# Mutating a minibinder against thioredoxin

The binder covered a largely hydrophobic surface of thioredoxin, made up of the active-site motif and its neighbouring loops, with charged residues around the rim. All structures and binding changes described here were computed, and none was measured in the lab.

Target sequence: MAIEATPANFDEQLGGPMTLVDFWADWCGPCKIMAPVLEQLEQEFGDRIKFVQFDVEQSETIPQRYKVMSIPSLVLFKDGVAKEKVTGIYPKEKLAHYLNRKLAEEK

Starting 79-residue binder: QKYDFDIEKEGNRLRIGLYPVDKPEEYFEPIYFLIAKKSQIEEFLEEYKDDDDPNSPAYILREAMKSKKFQKELDEALQ

The two are predicted to dock like this:
């Protein structure tokens, strides 16, 4: 299950080599479409990618820090540094291919 | 493609929903944006200026910005 981050512990959740953060809100229908997709991806990739979710209503500043102004958005962090942002809805298979490609890339 | 819109104040931010209106058999989920100031839209659209995917948030927002009605209501909400 994805970790629910708070403003107080958000930076702590970015520890590790790769973290995917889902920015969402409970009034966002598209976010609810993505939730089961991300849950399935965590079952497949959770040993290699830390899955975190962040409700944007908790903070105006954290979404702004990462230039997240559309939801749902996924931000991929590598070693605590934001590397890519994926905005909108995608099928599970497309996101799985994306994650496999990112895992194959070396630093 | 045409989009209806809904702009709602939420604390110090605006919640903008863009809704497809002209293709019922191709209905898509609304696209949502949260902004506190217009410059965030300008920066987002510049960042994704080459995104020509009609289903992407950037494309849809860029199309919505062509509407004088949308821009007027956006400006009024940001005052």
């Amino acid at each position: 299950m994805a970790i629910e981050a708070t403003p107080a512990n958000f930076d702590e959740q970015l520890g590790g080599p790769m973290t995917l953060v889902d920015f969402w809100a409970d009034w966002c229908g598209p976010c609810k479409i993505m939730a089961p997709v991300l849950e399935q991806l965590e079952q497949e990739f959770g040993d290699r990618i830390k899955f975190v979710q962040f409700d944007v209503e908790q903070s105006e500043t954290i979404p702004q820090r990462y230039k997240v102004m559309s939801i749902p958005s996924l931000v991929l962090f590598k070693d605590g540094v934001a590397k890519e942002k994926v905005t909108g809805i995608y099928p599970k298979e497309k996101l799985a291919h994306y994650l496999n490609r990112k895992l194959a890339e070396e630093k | 493609q045409k989009y209806d819109f809904d702009i709602e104040k939420e604390g110090n931010r605006l919640r903008i929903g863009l809704y497809p209106v002209d293709k019922p058999e191709e209905y898509f989920e609304p696209i949502y944006f949260l902004i506190a100031k217009k410059s965030q839209i300008e920066e987002f659209l510049e960042e994704y200026k080459d995104d020509d995917d009609p289903n992407s948030p950037a494309y849809i927002l860029r199309e919505a910005m062509k509407s004088k009605k949308f821009q007027k209501e956006l400006d009024e909400a940001l005052q």

Each mutant was built on, and compared with, the best design so far, called the baseline.

## 1. Glu10Arg + Arg13Asn

The binder's Glu10 sat near the like-charged target Glu57, while its Arg13 hydrogen-bonded to the target's Val56 backbone and lay against Glu60. In our computational screen, the pair was predicted to leave binding essentially unchanged, so the baseline stayed. Arg10 gained a salt bridge to Glu57 and contact with target Trp27, but Asn13 only grazed the surface. Gain and loss may have cancelled.

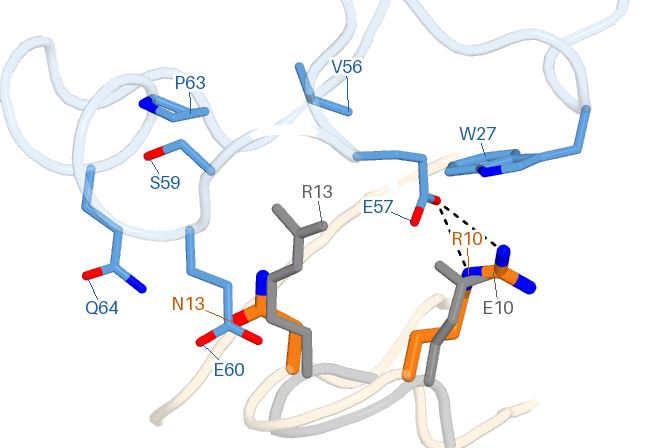
Glu10Arg + Arg13Asn near target Trp27, Val56, Glu57 and Glu60, with old side chains gray, new ones orange and target residues blue. In every panel, a dashed line is a polar contact in that particular model; the text follows the consensus of the predictions, so the two can differ.

## 2. Glu29Tyr + Tyr32Met

In the binder's third strand, Glu29 touched target Pro30 and Ile89. Binder Tyr32 covered the target's Trp27, Cys28 and Pro30, and its backbone hydrogen-bonded to Ser70 and Ile71. The predicted outcome was a loss of binding. The mutant could not be placed reliably. Removing a flat ring from the active site is a plausible cause, though either mutation could be responsible.

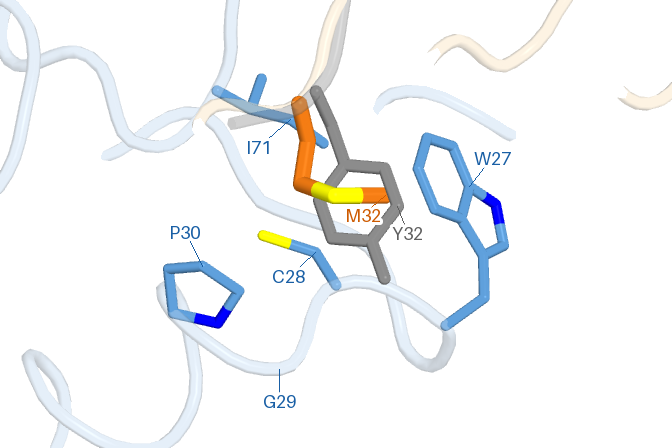
Tyr32Met beside target Trp27, Cys28, Pro30 and Ile71.

## 3. Arg15Ile + Phe33Asn

Binder Arg15 rested on target Trp27, and binder Phe33 on target Met69 and Ser70. Modelled binding was greatly diminished, and no dependable pose emerged. Both replacements were smaller, and asparagine was also polar, so either may have left hydrophobic surface uncovered.

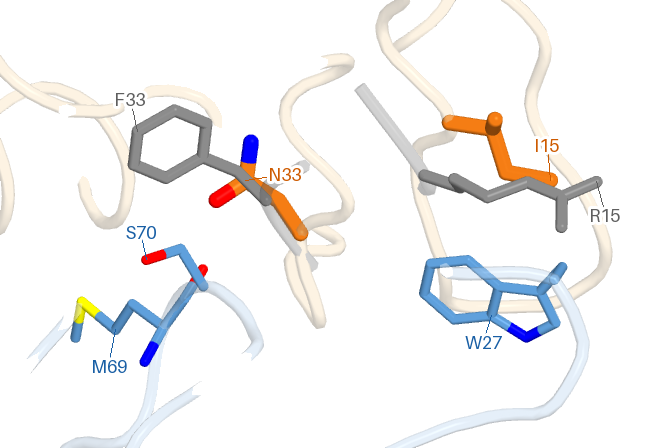
Arg15Ile + Phe33Asn with target Trp27, Met69 and Ser70.

## 4. Gln40Glu

Gln40, in the binder's first helix, only brushed target Gln64 and Met69. The screen predicted that Gln40Glu would weaken binding, and the pose became uncertain. The new negative charge may have been unwelcome, but such faint contacts explain little.

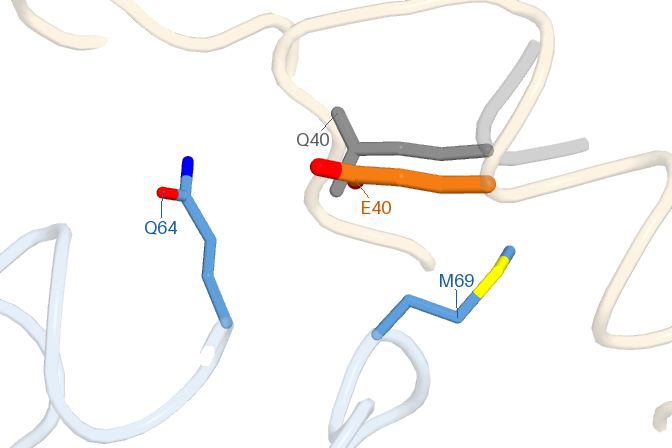
Gln40Glu near target Gln64 and Met69.

## 5. Leu34Asn

Leu34, in the loop after the binder's third strand, nestled against target Trp27 and Val56 and made a backbone hydrogen bond with Met69. The computed outcome was a large loss of binding, with no trustworthy pose. Asparagine is close to leucine in size, but its amide needs hydrogen-bond partners, which this greasy patch probably could not supply.

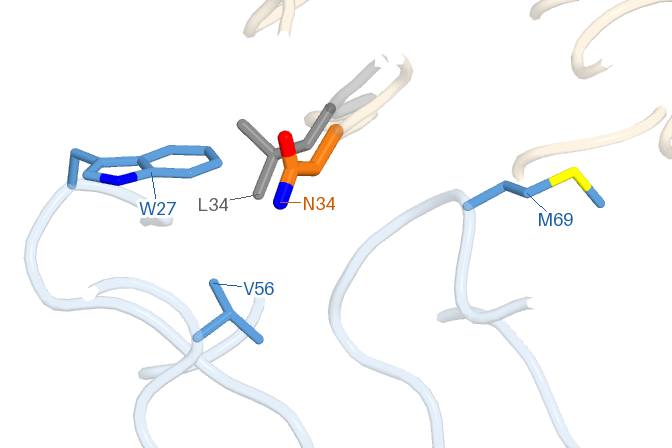
Leu34Asn among target Trp27, Val56 and Met69.

## 6. Glu29Gln + Tyr48His

Binder Glu29 lay on target Pro30 and Ile89, while Tyr48, in the binder's first helix, skimmed target Lys85 and Thr87. Predicted binding was enhanced, and this mutant became the baseline.

Gln29 kept both contacts and added target Ile33, whereas His48 made no consistent contact. Elsewhere, binder Tyr32 lost its hydrogen bond to target Ser70, and binder Glu47 its salt bridge to target Lys85. A neutral amide may suit the nonpolar patch better than a carboxylate, although the mutations cannot be credited separately.

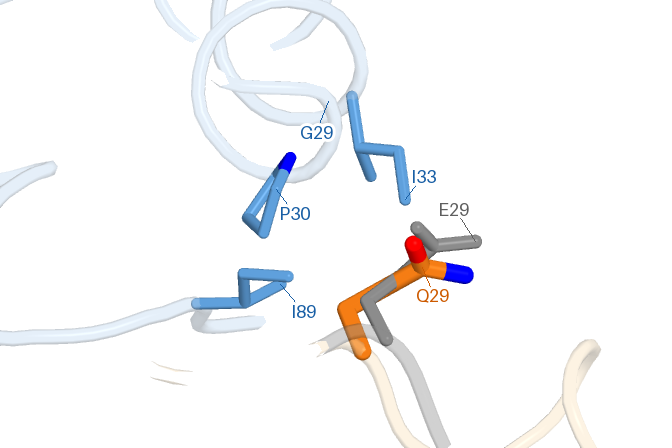
Glu29Gln beside target Pro30, Ile33 and Ile89.

## 7. Glu10Asp + Leu34Ala

Binder Glu10 now hydrogen-bonded to target Trp27, still close to Glu57, and binder Leu34 lay against Trp27 and Val56. The pair was predicted to weaken binding sharply, and the model found no convincing arrangement. Alanine probably left a hydrophobic gap, and the shorter aspartate may also have missed Trp27.

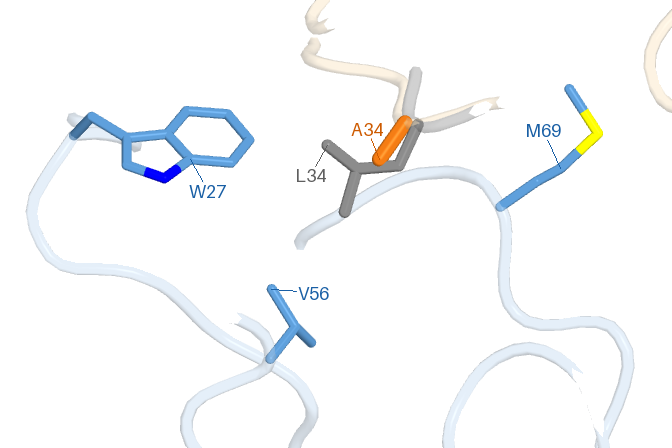
Leu34Ala with target Trp27, Val56 and Met69.

## 8. Arg15Met + Gln29Thr

Binder Arg15 leaned on target Trp27, and binder Gln29 spanned target Pro30, Ile33 and Ile89. The expected outcome was a severe loss of binding, without a reliable pose. Threonine may have been too short to span that patch, but this was also another failed pair that removed Arg15.

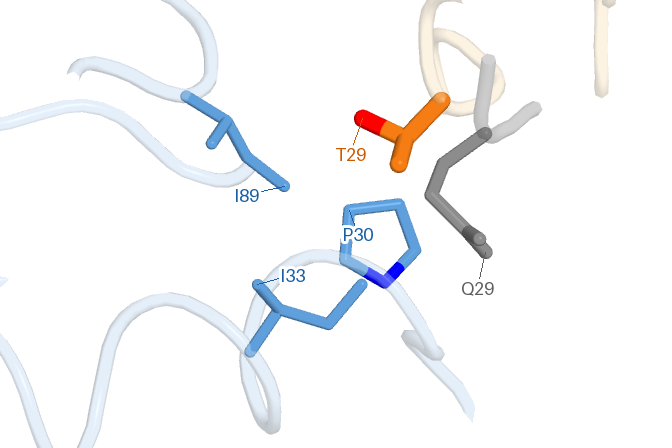
Gln29Thr near target Pro30, Ile33 and Ile89.

## 9. Arg13Asn + Leu34Met

Binder Arg13 contacted the target's Val56 backbone and Glu60, and binder Leu34 sat against Trp27 and Val56. Computed binding was much diminished, and the placement was uncertain. Because Arg13Asn had been tolerated in mutant 1, suspicion fell on Met34, although Arg10 may have compensated there.

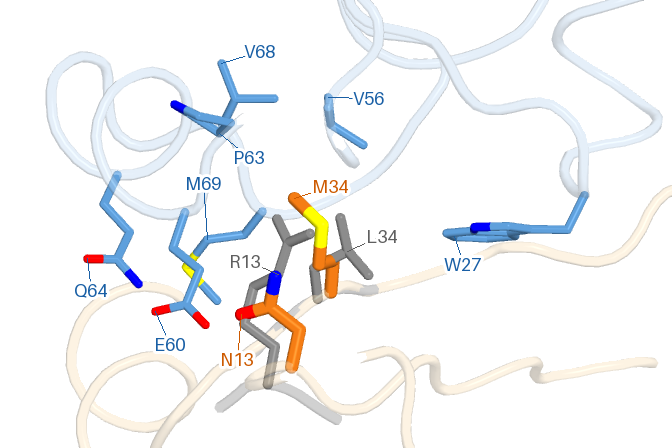
Arg13Asn + Leu34Met near target Trp27, Val56, Glu60 and Met69.

## 10. Phe33Met + Leu34Met

These adjacent binder residues covered target Met69 and Ser70 on one side, and Trp27 and Val56 on the other. The screen predicted far weaker binding and gave no credible pose. Both positions stayed hydrophobic, which suggests that shape mattered too: flexible methionine may substitute poorly for a ring or a branched side chain.

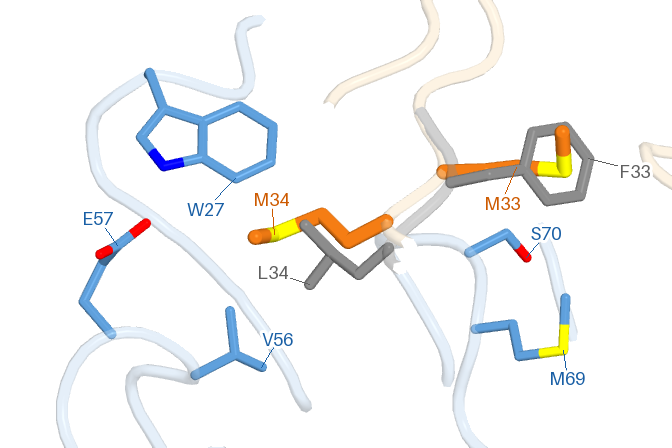
Phe33Met + Leu34Met with target Trp27, Val56, Met69 and Ser70.

## 11. Pro30Ile

The binder's Pro30, in its third strand, touched the target's own Pro30. The predicted outcome was a gain in binding, and Pro30Ile joined the baseline.

Ile30 kept that contact while the pose shifted. Binder Arg13 left target Val56 and Glu60 to lie on Trp27 and form a salt bridge with Glu57. Binder Glu10 no longer sat near Glu57, and binder Phe28 reached target Ile89. Isoleucine favors strands and restores the backbone NH that proline lacks, which may have let the strand settle better.

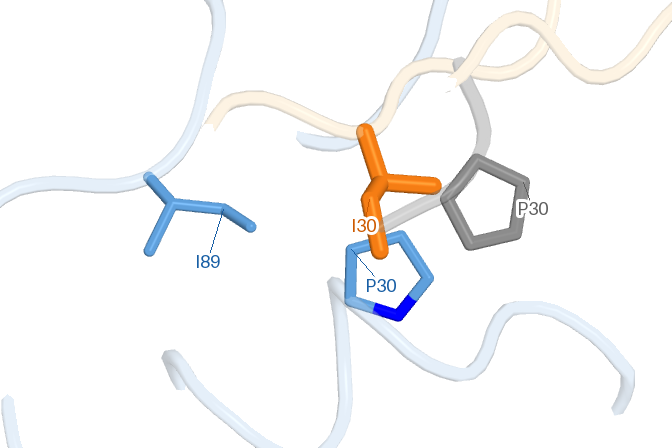
Binder Pro30Ile beside target Pro30 and Ile89.

## 12. Asp53Glu

Asp53, in a binder loop, formed a salt bridge with target Lys94. Modelled binding was strongly diminished, and the baseline stood. Glu53 kept the bridge, but binder Gln29 lost contact with target Ile89. The extra methylene may have nudged the binder out of position, though the contacts hardly explain so large a drop.

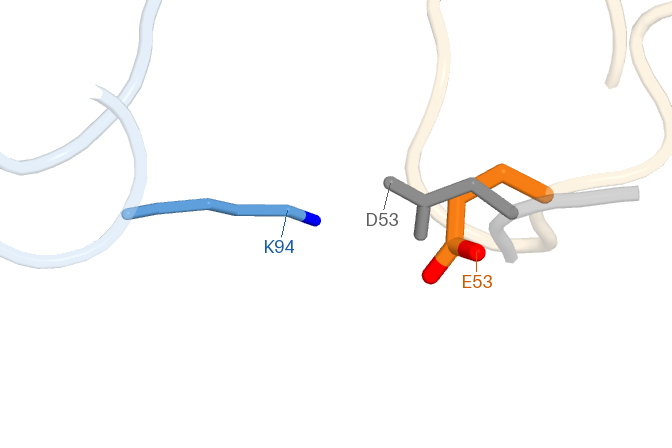
Asp53Glu opposite target Lys94.

## 13. Arg13Val + Gln40His

Binder Arg13 now engaged target Trp27 and Glu57, while binder Gln40 just reached target Met69. The pair was predicted to weaken binding substantially. Val13 still touched Trp27 but could form no salt bridge, His40 remained marginal, and binder Leu34 came off Trp27. The lost charge pair was a likely contributor, though it was not tested alone.

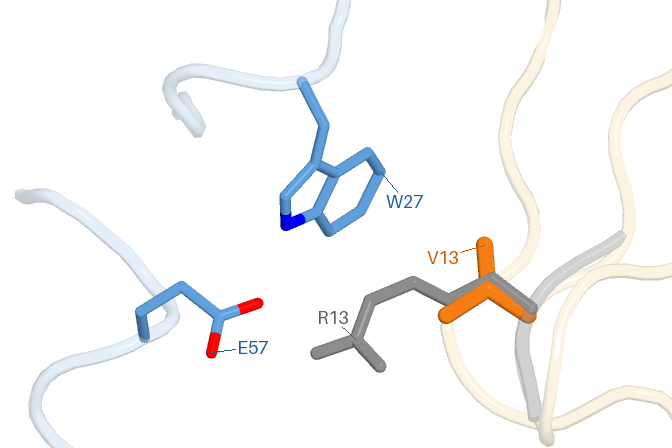
Arg13Val near target Trp27 and Glu57.

## 14. Phe28Lys + Tyr32Phe

The binder's loop residue Phe28 covered target Ile33 and Ile89, and its Tyr32 lay over the active site. The computed outcome was a heavy loss of binding. Phe32 preserved the tyrosine's contacts, but Lys28 made no lasting contact and binder Gln29 slipped off Ile89. This pointed toward the uncovered isoleucines more than the missing hydroxyl.

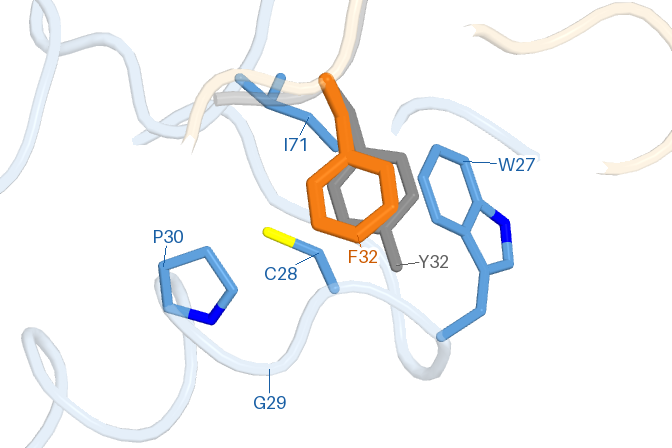
Tyr32Phe against target Trp27, Cys28, Pro30 and Ile71.

## 15. His48Tyr + Lys49Glu

Neither binder residue, at the end of the first helix, touched the target consistently. Predicted binding was greatly diminished. The restored Tyr48 again grazed target Lys85 and Thr87, and Glu49 made no steady contact, so the interface offered no clear explanation. One possibility is that Glu49 destabilized the binder's already acidic loop.

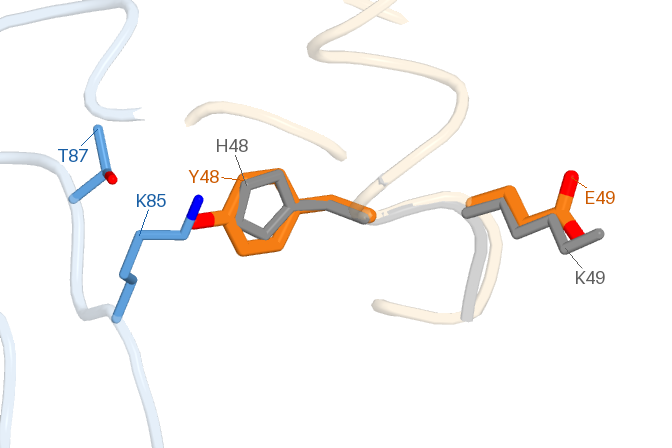
His48Tyr + Lys49Glu with target Lys85 and Thr87.

## 16. Glu63Lys + Lys68Glu

These residues, in the binder's second and third helices, had no persistent target contacts. In our screen, the pair was predicted to strengthen binding, and it became the baseline. Neither new side chain engaged the target and net charge was unchanged, so any benefit was presumably indirect, perhaps through the binder's own fold.

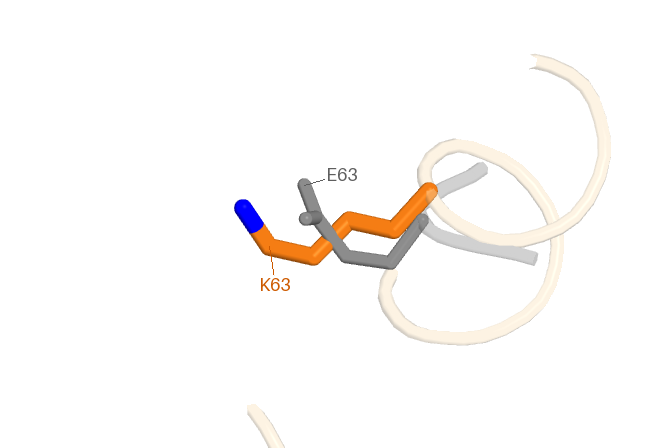
Glu63Lys, with no target residue close enough to be drawn.

## 17. Tyr32Arg

Binder Tyr32 still covered target Trp27, Cys28 and Pro30, with a backbone hydrogen bond to Ile71. The predicted outcome was a large loss of binding, and no reliable pose was found. A flexible, charged side chain probably could not replace a ring on this nonpolar surface, consistent with phenylalanine having kept the contacts.

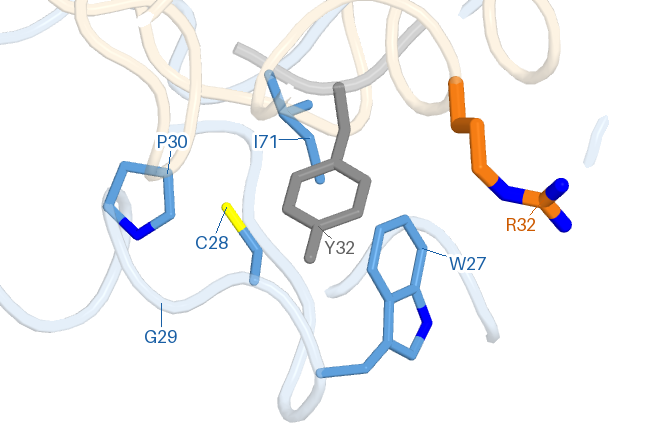
Tyr32Arg laid onto the baseline's pose, beside target Trp27, Cys28, Pro30 and Ile71.

## What thioredoxin wants from a binder

The best design was mutant 16, carrying Glu29Gln + Pro30Ile + Tyr48His + Glu63Lys + Lys68Glu. It was predicted to bind far better than the starting design, with a confidently modelled interface.

Final sequence: QKYDFDIEKEGNRLRIGLYPVDKPEEYFQIIYFLIAKKSQIEEFLEEHKDDDDPNSPAYILRKAMKSEKFQKELDEALQ

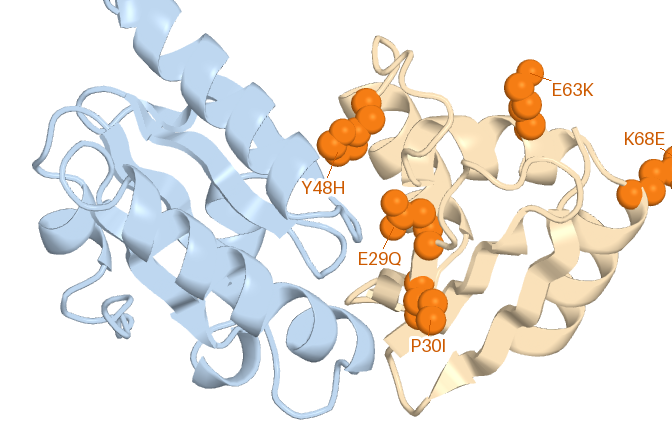
The final complex, with the target pale blue, the binder pale orange and side chains that differ from the start as orange spheres.

The predictions favored a binder strand and adjoining loop that hydrogen-bond to the backbone of target Ile71 and Met69. They preferred an aromatic ring at binder position 32 over the active site, leucine at 34 against target Trp27, and isoleucine over proline at 30. Evidence from paired mutations also supported keeping the binder's Phe28 and neutral Gln29 by target Ile89, Phe33 by target Ser70, and Arg15.

At the rim, the favored design paired binder Arg13, Glu47 and Asp53 with target Glu57, Lys85 and Lys94, respectively, the Glu47 bridge having returned. The predictions argued against charge at binder position 32, small or polar residues at 34, glutamate at 40 or 53, and probably methionine in place of the central rings or leucine. Positions away from the interface also moved the predictions in both directions, so they should not be assumed neutral.